Reshaping a minibinder against a bacterial OmpA family protein

The target is an OmpA family protein from bacteria, possibly a single domain of it: MRMLSLCFALVAATTAFAQDVASEPKFEVKDGKLVVTAPITFETGKATLTSESAVALAHVKAYLDDKTYITTLRVENHSDSMGSEAFSQKLSESRALAVAKALVARGVDCKRLIAAGFGSTKPATSNDTAENRAKNRRTEFANAALRGRPIGGMPVDGGGVVAGDVCAK

The starting binder is a helical protein of 84 residues: MSEESKKLVKEKLAKLNDSARDQISIFAGSVANQQSQGMYDQAIDYMEGLRNDLLKESKKNGADEEFLKLYDSMLKDTKEQKAQ

This is the structural model for those sequences.
Amino acid sequence: MRMLSLCFALVAATTAFAQDVASEPKFEVKDGKLVVTAPITFETGKATLTSESAVALAHVKAYLDDKTYITTLRVENHSDSMGSEAFSQKLSESRALAVAKALVARGVDCKRLIAAGFGSTKPATSNDTAENRAKNRRTEFANAALRGRPIGGMPVDGGGVVAGDVCAK
Amino acid sequence: MSEESKKLVKEKLAKLNDSARDQISIFAGSVANQQSQGMYDQAIDYMEGLRNDLLKESKKNGADEEFLKLYDSMLKDTKEQKAQ
């Protein structure tokens, strides 16, 4: 087995360093995605955001205001497997776009956002129960570009379908 | 990783401000993910391409030498990992 790389060591060390200074990090990122504990919710079967989403949207805006070097954040929307693939895909695209536009309405520069729908293609867990399906219906916020360059040279869409132009209209 | 190496990494991180440490974490996480997939050339190209932007910012805002030193160490290590 090869030696542990400096990059793996640095990921572990930066997490440990934040805890050693006896303060919680202002924002937590796991697997390249902002951890947002408040819900993003929609009216059933629609892309219309509920008012419950306001806390999460404020959290994401605060993250982008603080992390100016994140020049693209991908808004991902995922559905469960209940319904046709085409419907789930289009719904996820519309929902991702609605979230991105809600962030723009709060003052986020639209050029810093890409909205991508994943349909049911990337479940977080099985789709076998209502509880698990609720976990699969999710919105995620992934760091996609740093200082104008796609992170790791990976596509900024993350393998999702880009849901139109966030800057349109 | 040896106890001496862990101590040295912590000392280098302590020299950075919070923003620089956060950026190192993001760079390191991205490169580590590419290394785990065997994508060493892609990781090296990414880091070399961004290096010029980092140098311009360092000259414009005064020396951020500790950040650049750590960034260059990551690039060197990635090249060494590729060679194994």

The site is mostly loops. It includes the target's D66, K67, Y69 and I70, and a stretch from L146 to M154 that mixes hydrophobic residues, arginines and glycines. All structures and binding effects here are computed, not measured. The starting binder has no reliably predicted position on the target, and it stands as the best design so far until another beats it.

Q: If S19A, L50A, E57K and L70K are the only changes to the starting binder, does binding stay the same?

A: No, it is predicted to decrease. These substitutions remove a hydroxyl from helix 2, shorten a leucine and reverse a charge in helix 3, and add a charge to helix 4. Neither binder docks convincingly, so contacts cannot explain the drop.

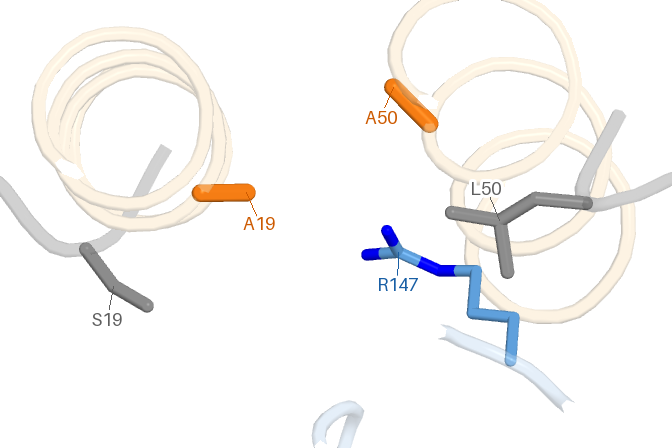
L50A and S19A near target R147, with the old binder laid onto the new pose, old side chains in gray, new ones in orange and target residues in blue. Throughout, dashed lines are the polar contacts of just the one model drawn; the text follows the consensus of the predictions, so the two can differ.

Q: Does the design with S19F and Q81Y bind less or more avidly than the starting binder?

A: Less avidly, by prediction. Aromatic rings replace polar side chains in helices 2 and 4. The binder's placement remains uncertain, leaving the cause open.

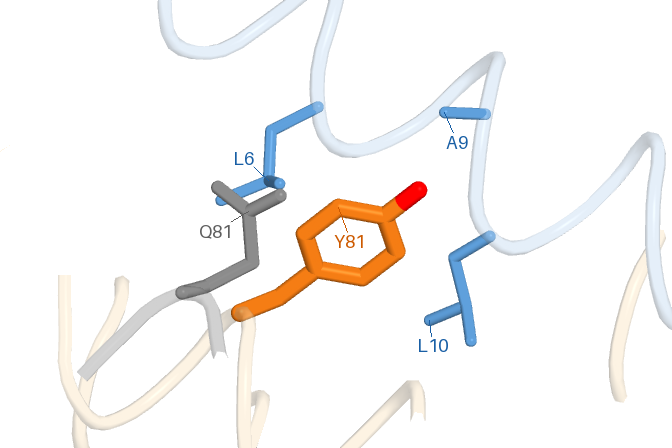
Q81Y near target L6, A9 and L10, with the old binder laid onto the new pose.

Q: Should the pair D22H and Q34M be avoided in the starting binder?

A: Yes, computed binding drops. Helix 2 loses a negative charge and trades an amide for a hydrophobic side chain, again with no trustworthy contacts to interpret.

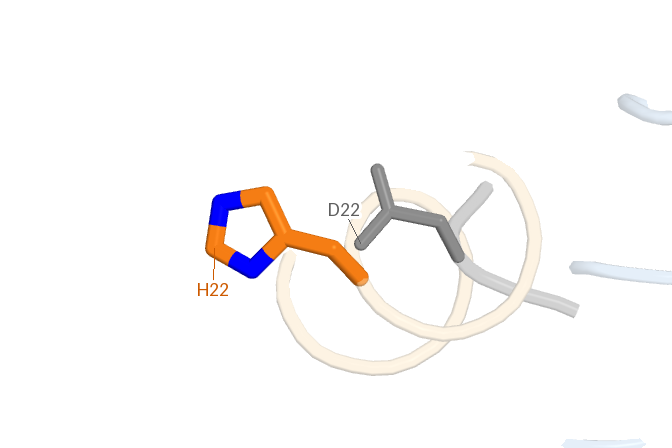
D22H, with the old binder laid onto the new pose and no target residue close enough to draw.

Q: Is binding gained or reduced with K10Y and Q34M?

A: Gained, in the prediction, and the binder now takes a definite position. Its Y10, in helix 1, rests against target F17 and D20, while its M34, in helix 2, lies over target G152 and G153. An aromatic ring plausibly suits the phenylalanine, and glycines let methionine approach closely, but neither substitution is tested alone. Both carry forward.

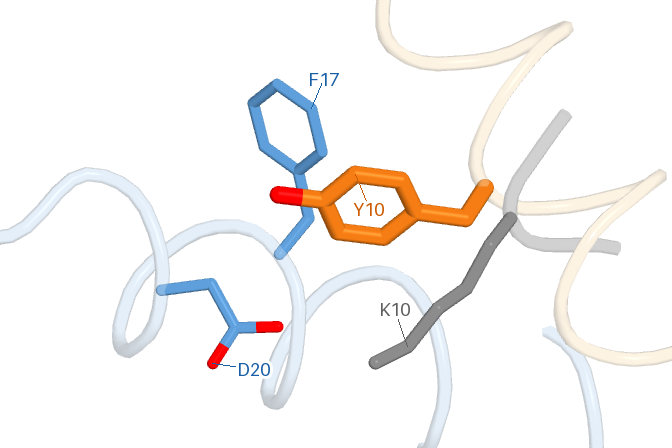
K10Y beside target F17 and D20.

Q: Is binding increased, decreased or unchanged by Y10K and Q23M?

A: Decreased, as modelled, and the placement becomes uncertain again. Beforehand, binder Y10 meets target F17 and D20, while Q23 in helix 2 touches target Y69 and hydrogen bonds to target R147. Losing either the ring or the amide could be responsible.

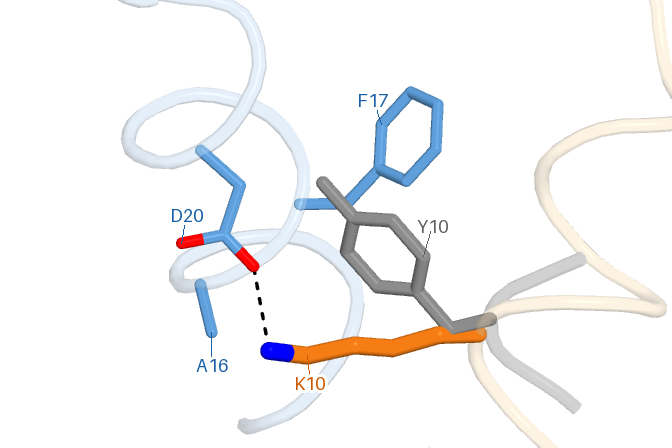
Y10K beside target A16, F17 and D20.

Q: Which binds more tightly, the design with A14L, F27K, Y46E and D77E or the best design so far?

A: The best design so far, by a wide predicted margin. Binder A14, Y46 and D77 contact target F17, R149 and L6 respectively, and binder F27 grazes target L146. With all four helices altered, no dependable pose remains. Swapping aromatic rings for charges may be costly, but the effects cannot be separated.

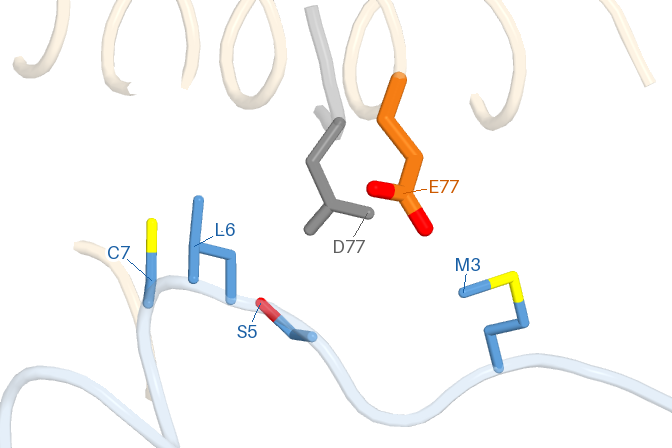
D77E near target M3, S5, L6 and C7, with the variant laid onto the earlier design's pose.

Q: If I26S is the only difference from the best design so far, does binding stay the same?

A: No, it is expected to fall sharply. Binder I26, in helix 2, nestles against target L146 and I151. Serine is small and polar, so it probably cannot cover this hydrophobic patch, and the binder no longer docks reliably.

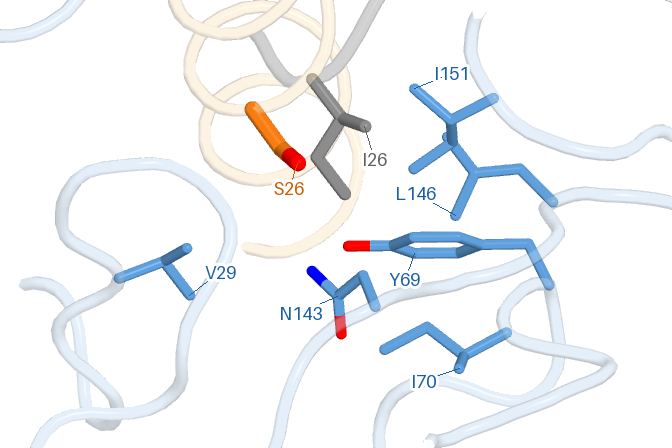
I26S among target V29, Y69, I70, N143, L146 and I151.

Q: Does the Y10W design bind less or more avidly than the best design so far?

A: About equally avidly, by computation. Tryptophan keeps the contacts with target F17 and D20 and also reaches target A16, while binder Y40 loses its hydrogen bond to target R2. Either ring seems to fit, and tyrosine stays.

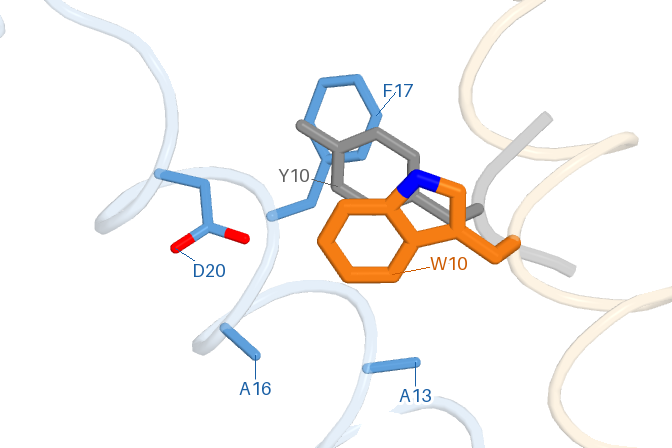
Y10W beside target A13, A16, F17 and D20.

Q: Should the pair M34I and M74H be avoided?

A: Yes, predicted binding drops steeply and the pose becomes unreliable. Binder M34 covers target G152 and G153, and M74 in helix 4 meets target L6, C7 and L10. Branched isoleucine may fit the glycines poorly, or polar histidine may not suit those hydrophobic neighbors.

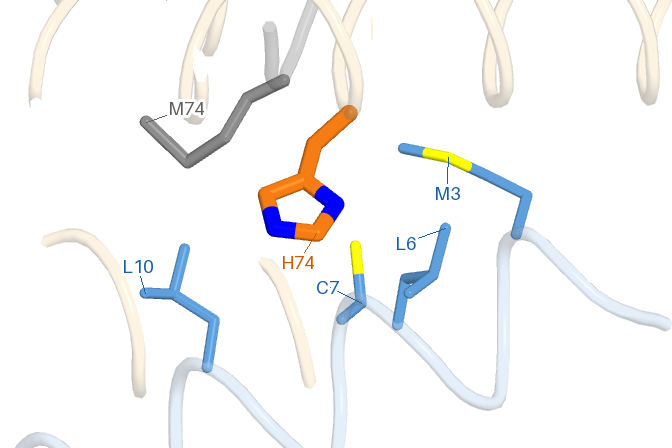
M74H beside target M3, L6, C7 and L10.

Q: Is binding gained or reduced with S19D?

A: Gained, according to the prediction. Serine at this helix 2 position only brushes target Y69. Aspartate sits against that ring and forms a salt bridge with target K67, which apparently outweighs the like charge of nearby target D66. Elsewhere, binder L70 picks up target L10, and binder Y40 loses its hydrogen bond to target R2. S19D carries forward.

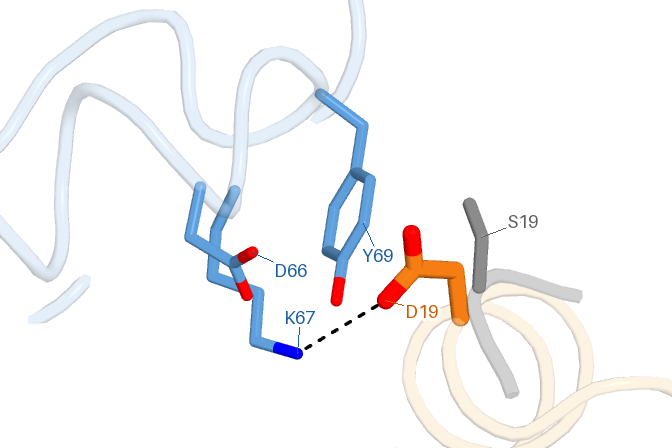
S19D beside target D66, K67 and Y69.

Q: Is binding increased, decreased or unchanged by Y10F, I26L, S30E and L54R?

A: Greatly decreased, as computed, with no clear placement left. Y10F removes the hydroxyl from a tyrosine that now hydrogen bonds to target D20, and I26L reshapes the side chain facing target L146 and I151. S30E replaces a serine bonded to the backbone of target G152, while L54R puts a positive charge near target R147. Any of these could contribute.

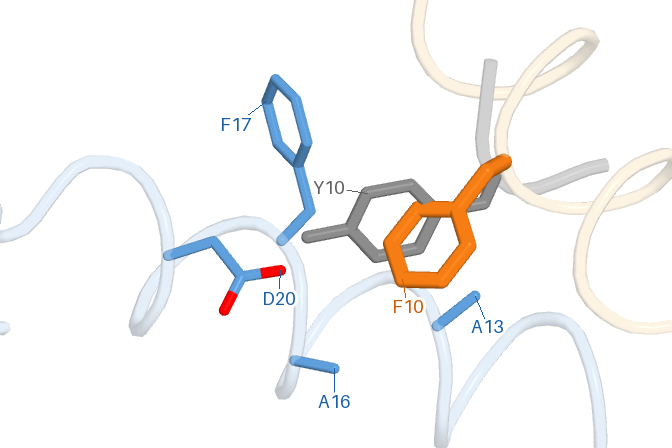
Y10F beside target A13, A16, F17 and D20.

Q: Which binds more tightly, the M39G design or the best design so far?

A: Neither; their predicted binding is about equal. Binder M39, in a loop, only skims target G153, and glycine makes no lasting contact. Binder M34 also loses target G153, while binder L54 settles against target R147 and binder Q81 hydrogen bonds to target R2 and M3. The methionine at 39 looks dispensable, but the substitution is not kept.

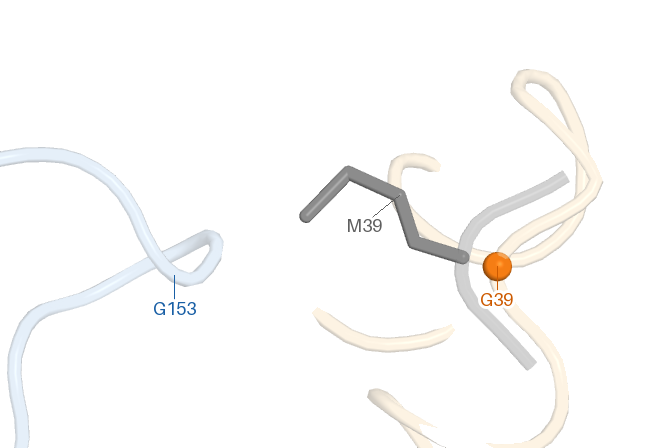
M39G beside target G153.

Q: If S30E and L50V are the only differences from the best design so far, does binding stay the same?

A: No, modelled binding falls a long way, and the docking becomes doubtful. Glutamate may be too large where binder S30 bonds to the backbone of target G152. In helix 3, valine may be too short to preserve L50's contact with target R147. S30E appears in two heavy losses, though never alone.

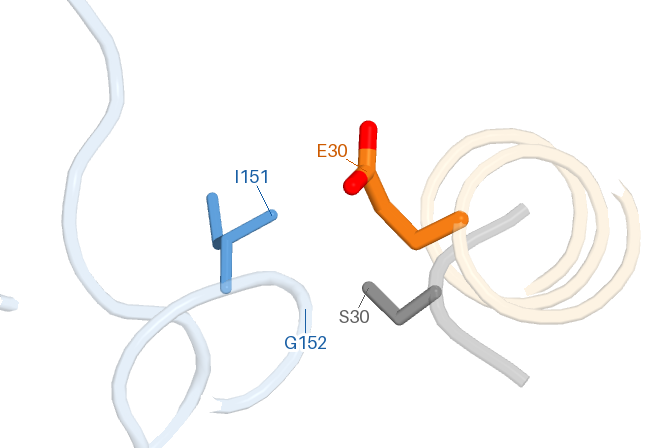
S30E beside target I151 and G152.

Q: Does the design with D22H, N33Y, G38K and M39K bind less or more avidly than the best design so far?

A: Far more avidly, by prediction. In helix 2, H22 retains aspartate's hydrogen bond and packing with target Y69. Binder Y33 gives up asparagine's hydrogen bond to the backbone of target G152 and instead lies against G152 and M154. Neither new loop lysine holds a steady contact.

The binder also shifts: its D19 gains a hydrogen bond to target Y69 and its D53 meets target R147, while its Y10 loses the bond to target D20 and its L13 leaves target A13 and T14. Broader packing by the new rings may help, but no single substitution can take the credit. All four carry forward.

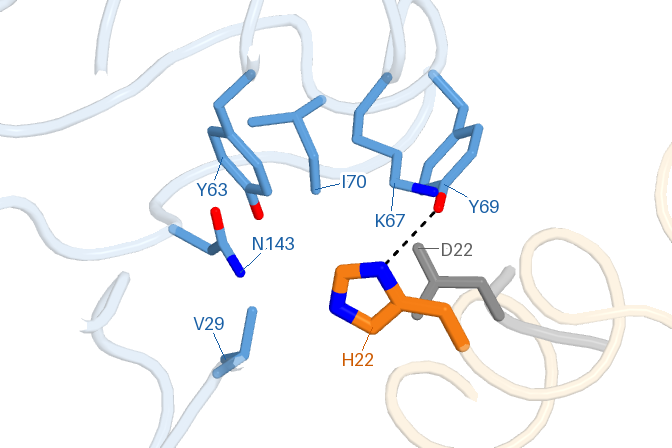
D22H among target V29, Y63, K67, Y69, I70 and N143.

Q: Should A63G be avoided?

A: Yes, computed binding drops sharply. Neither residue at this helix 4 position steadily touches the target. The pose moves, binder D53 trades packing against target R147 for a salt bridge with target R149, and the backbone of binder G49 bonds to that same R149. These contacts do not explain the loss; flexible glycine may destabilize the helix.

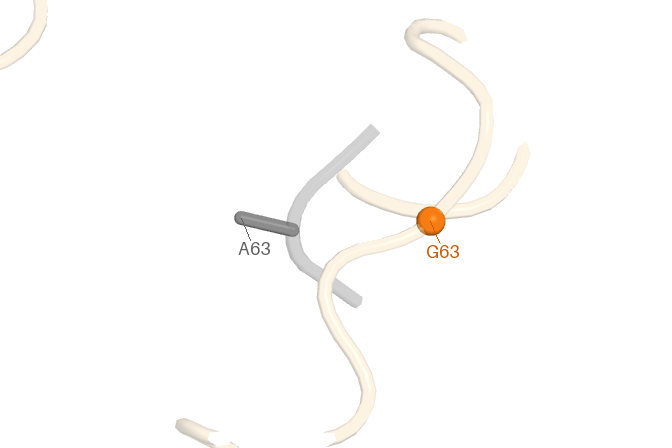
A63G, with the old binder laid onto the new pose and no target residue close enough to draw.

Q: Is binding gained or reduced with K12L?

A: Gained, as modelled, and K12L is kept. Neither lysine nor leucine makes a lasting target contact from this spot in helix 1. The binder shifts and its G49 backbone bonds to target R149, but that also happens with A63G, so it is a weak explanation. Leucine may instead steady the binder's own fold.

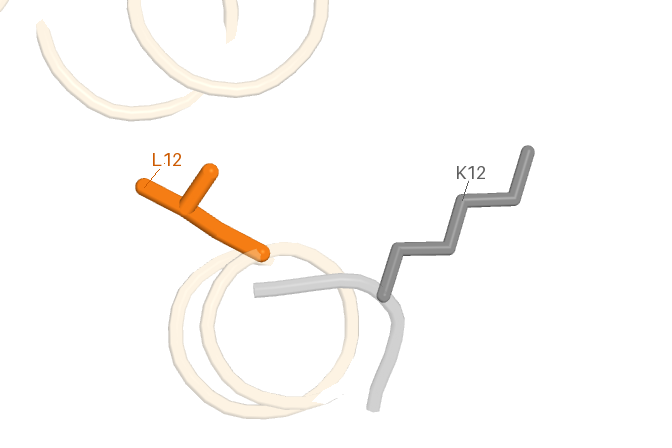
K12L, with the old binder laid onto the new pose and no target residue close enough to draw.

The best design overall carries K10Y, K12L, S19D, D22H, N33Y, Q34M, G38K and M39K. Its interface is confidently modelled, and it is predicted to bind far better than the start. Its sequence is: MSEESKKLVYELLAKLNDDARHQISIFAGSVAYMQSQKKYDQAIDYMEGLRNDLLKESKKNGADEEFLKLYDSMLKDTKEQKAQ

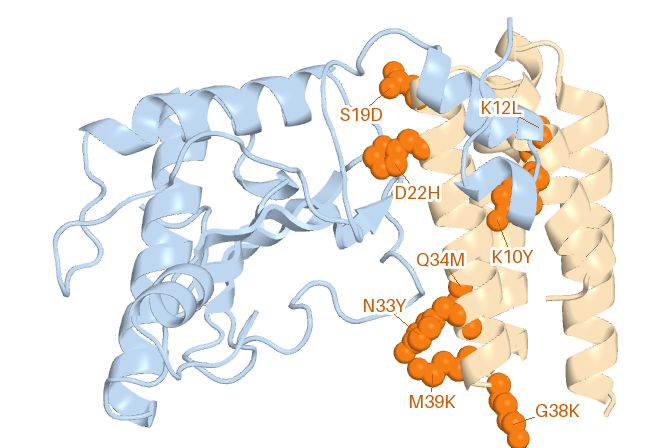
The final complex, with the target in pale blue, the binder in pale orange and side chains that differ from the start as orange spheres.

What does this target want? The predictions favor an interface carried by binder helices 2 and 3. The clearest evidence, from single substitutions, supports an acidic residue at 19 facing target K67 and Y69, and hydrophobic isoleucine at 26 against target L146 and I151.

Other preferences rest on contacts and combined substitutions. Binder H22 and Q23 supply hydrogen bonding side chains for target Y69 and R147. Along target G152 to M154, the binder offers polar S30 and Q42 to the backbone, with Y33 and M34 for packing. In helix 3, aromatic Y46, hydrophobic L50, D53 and the G49 backbone engage the target's R147 and R149 pair, and acidic E57 forms a salt bridge with R147. Outside the final interface, the predictions favor leucine at binder position 12 and accept tyrosine or tryptophan at 10.

They argue against serine at binder position 26 and glycine at 63. Less certainly, because these come bundled with other changes, they also discourage glutamate at 30, shortening L50, and positive charges at 54 or 57 near target R147.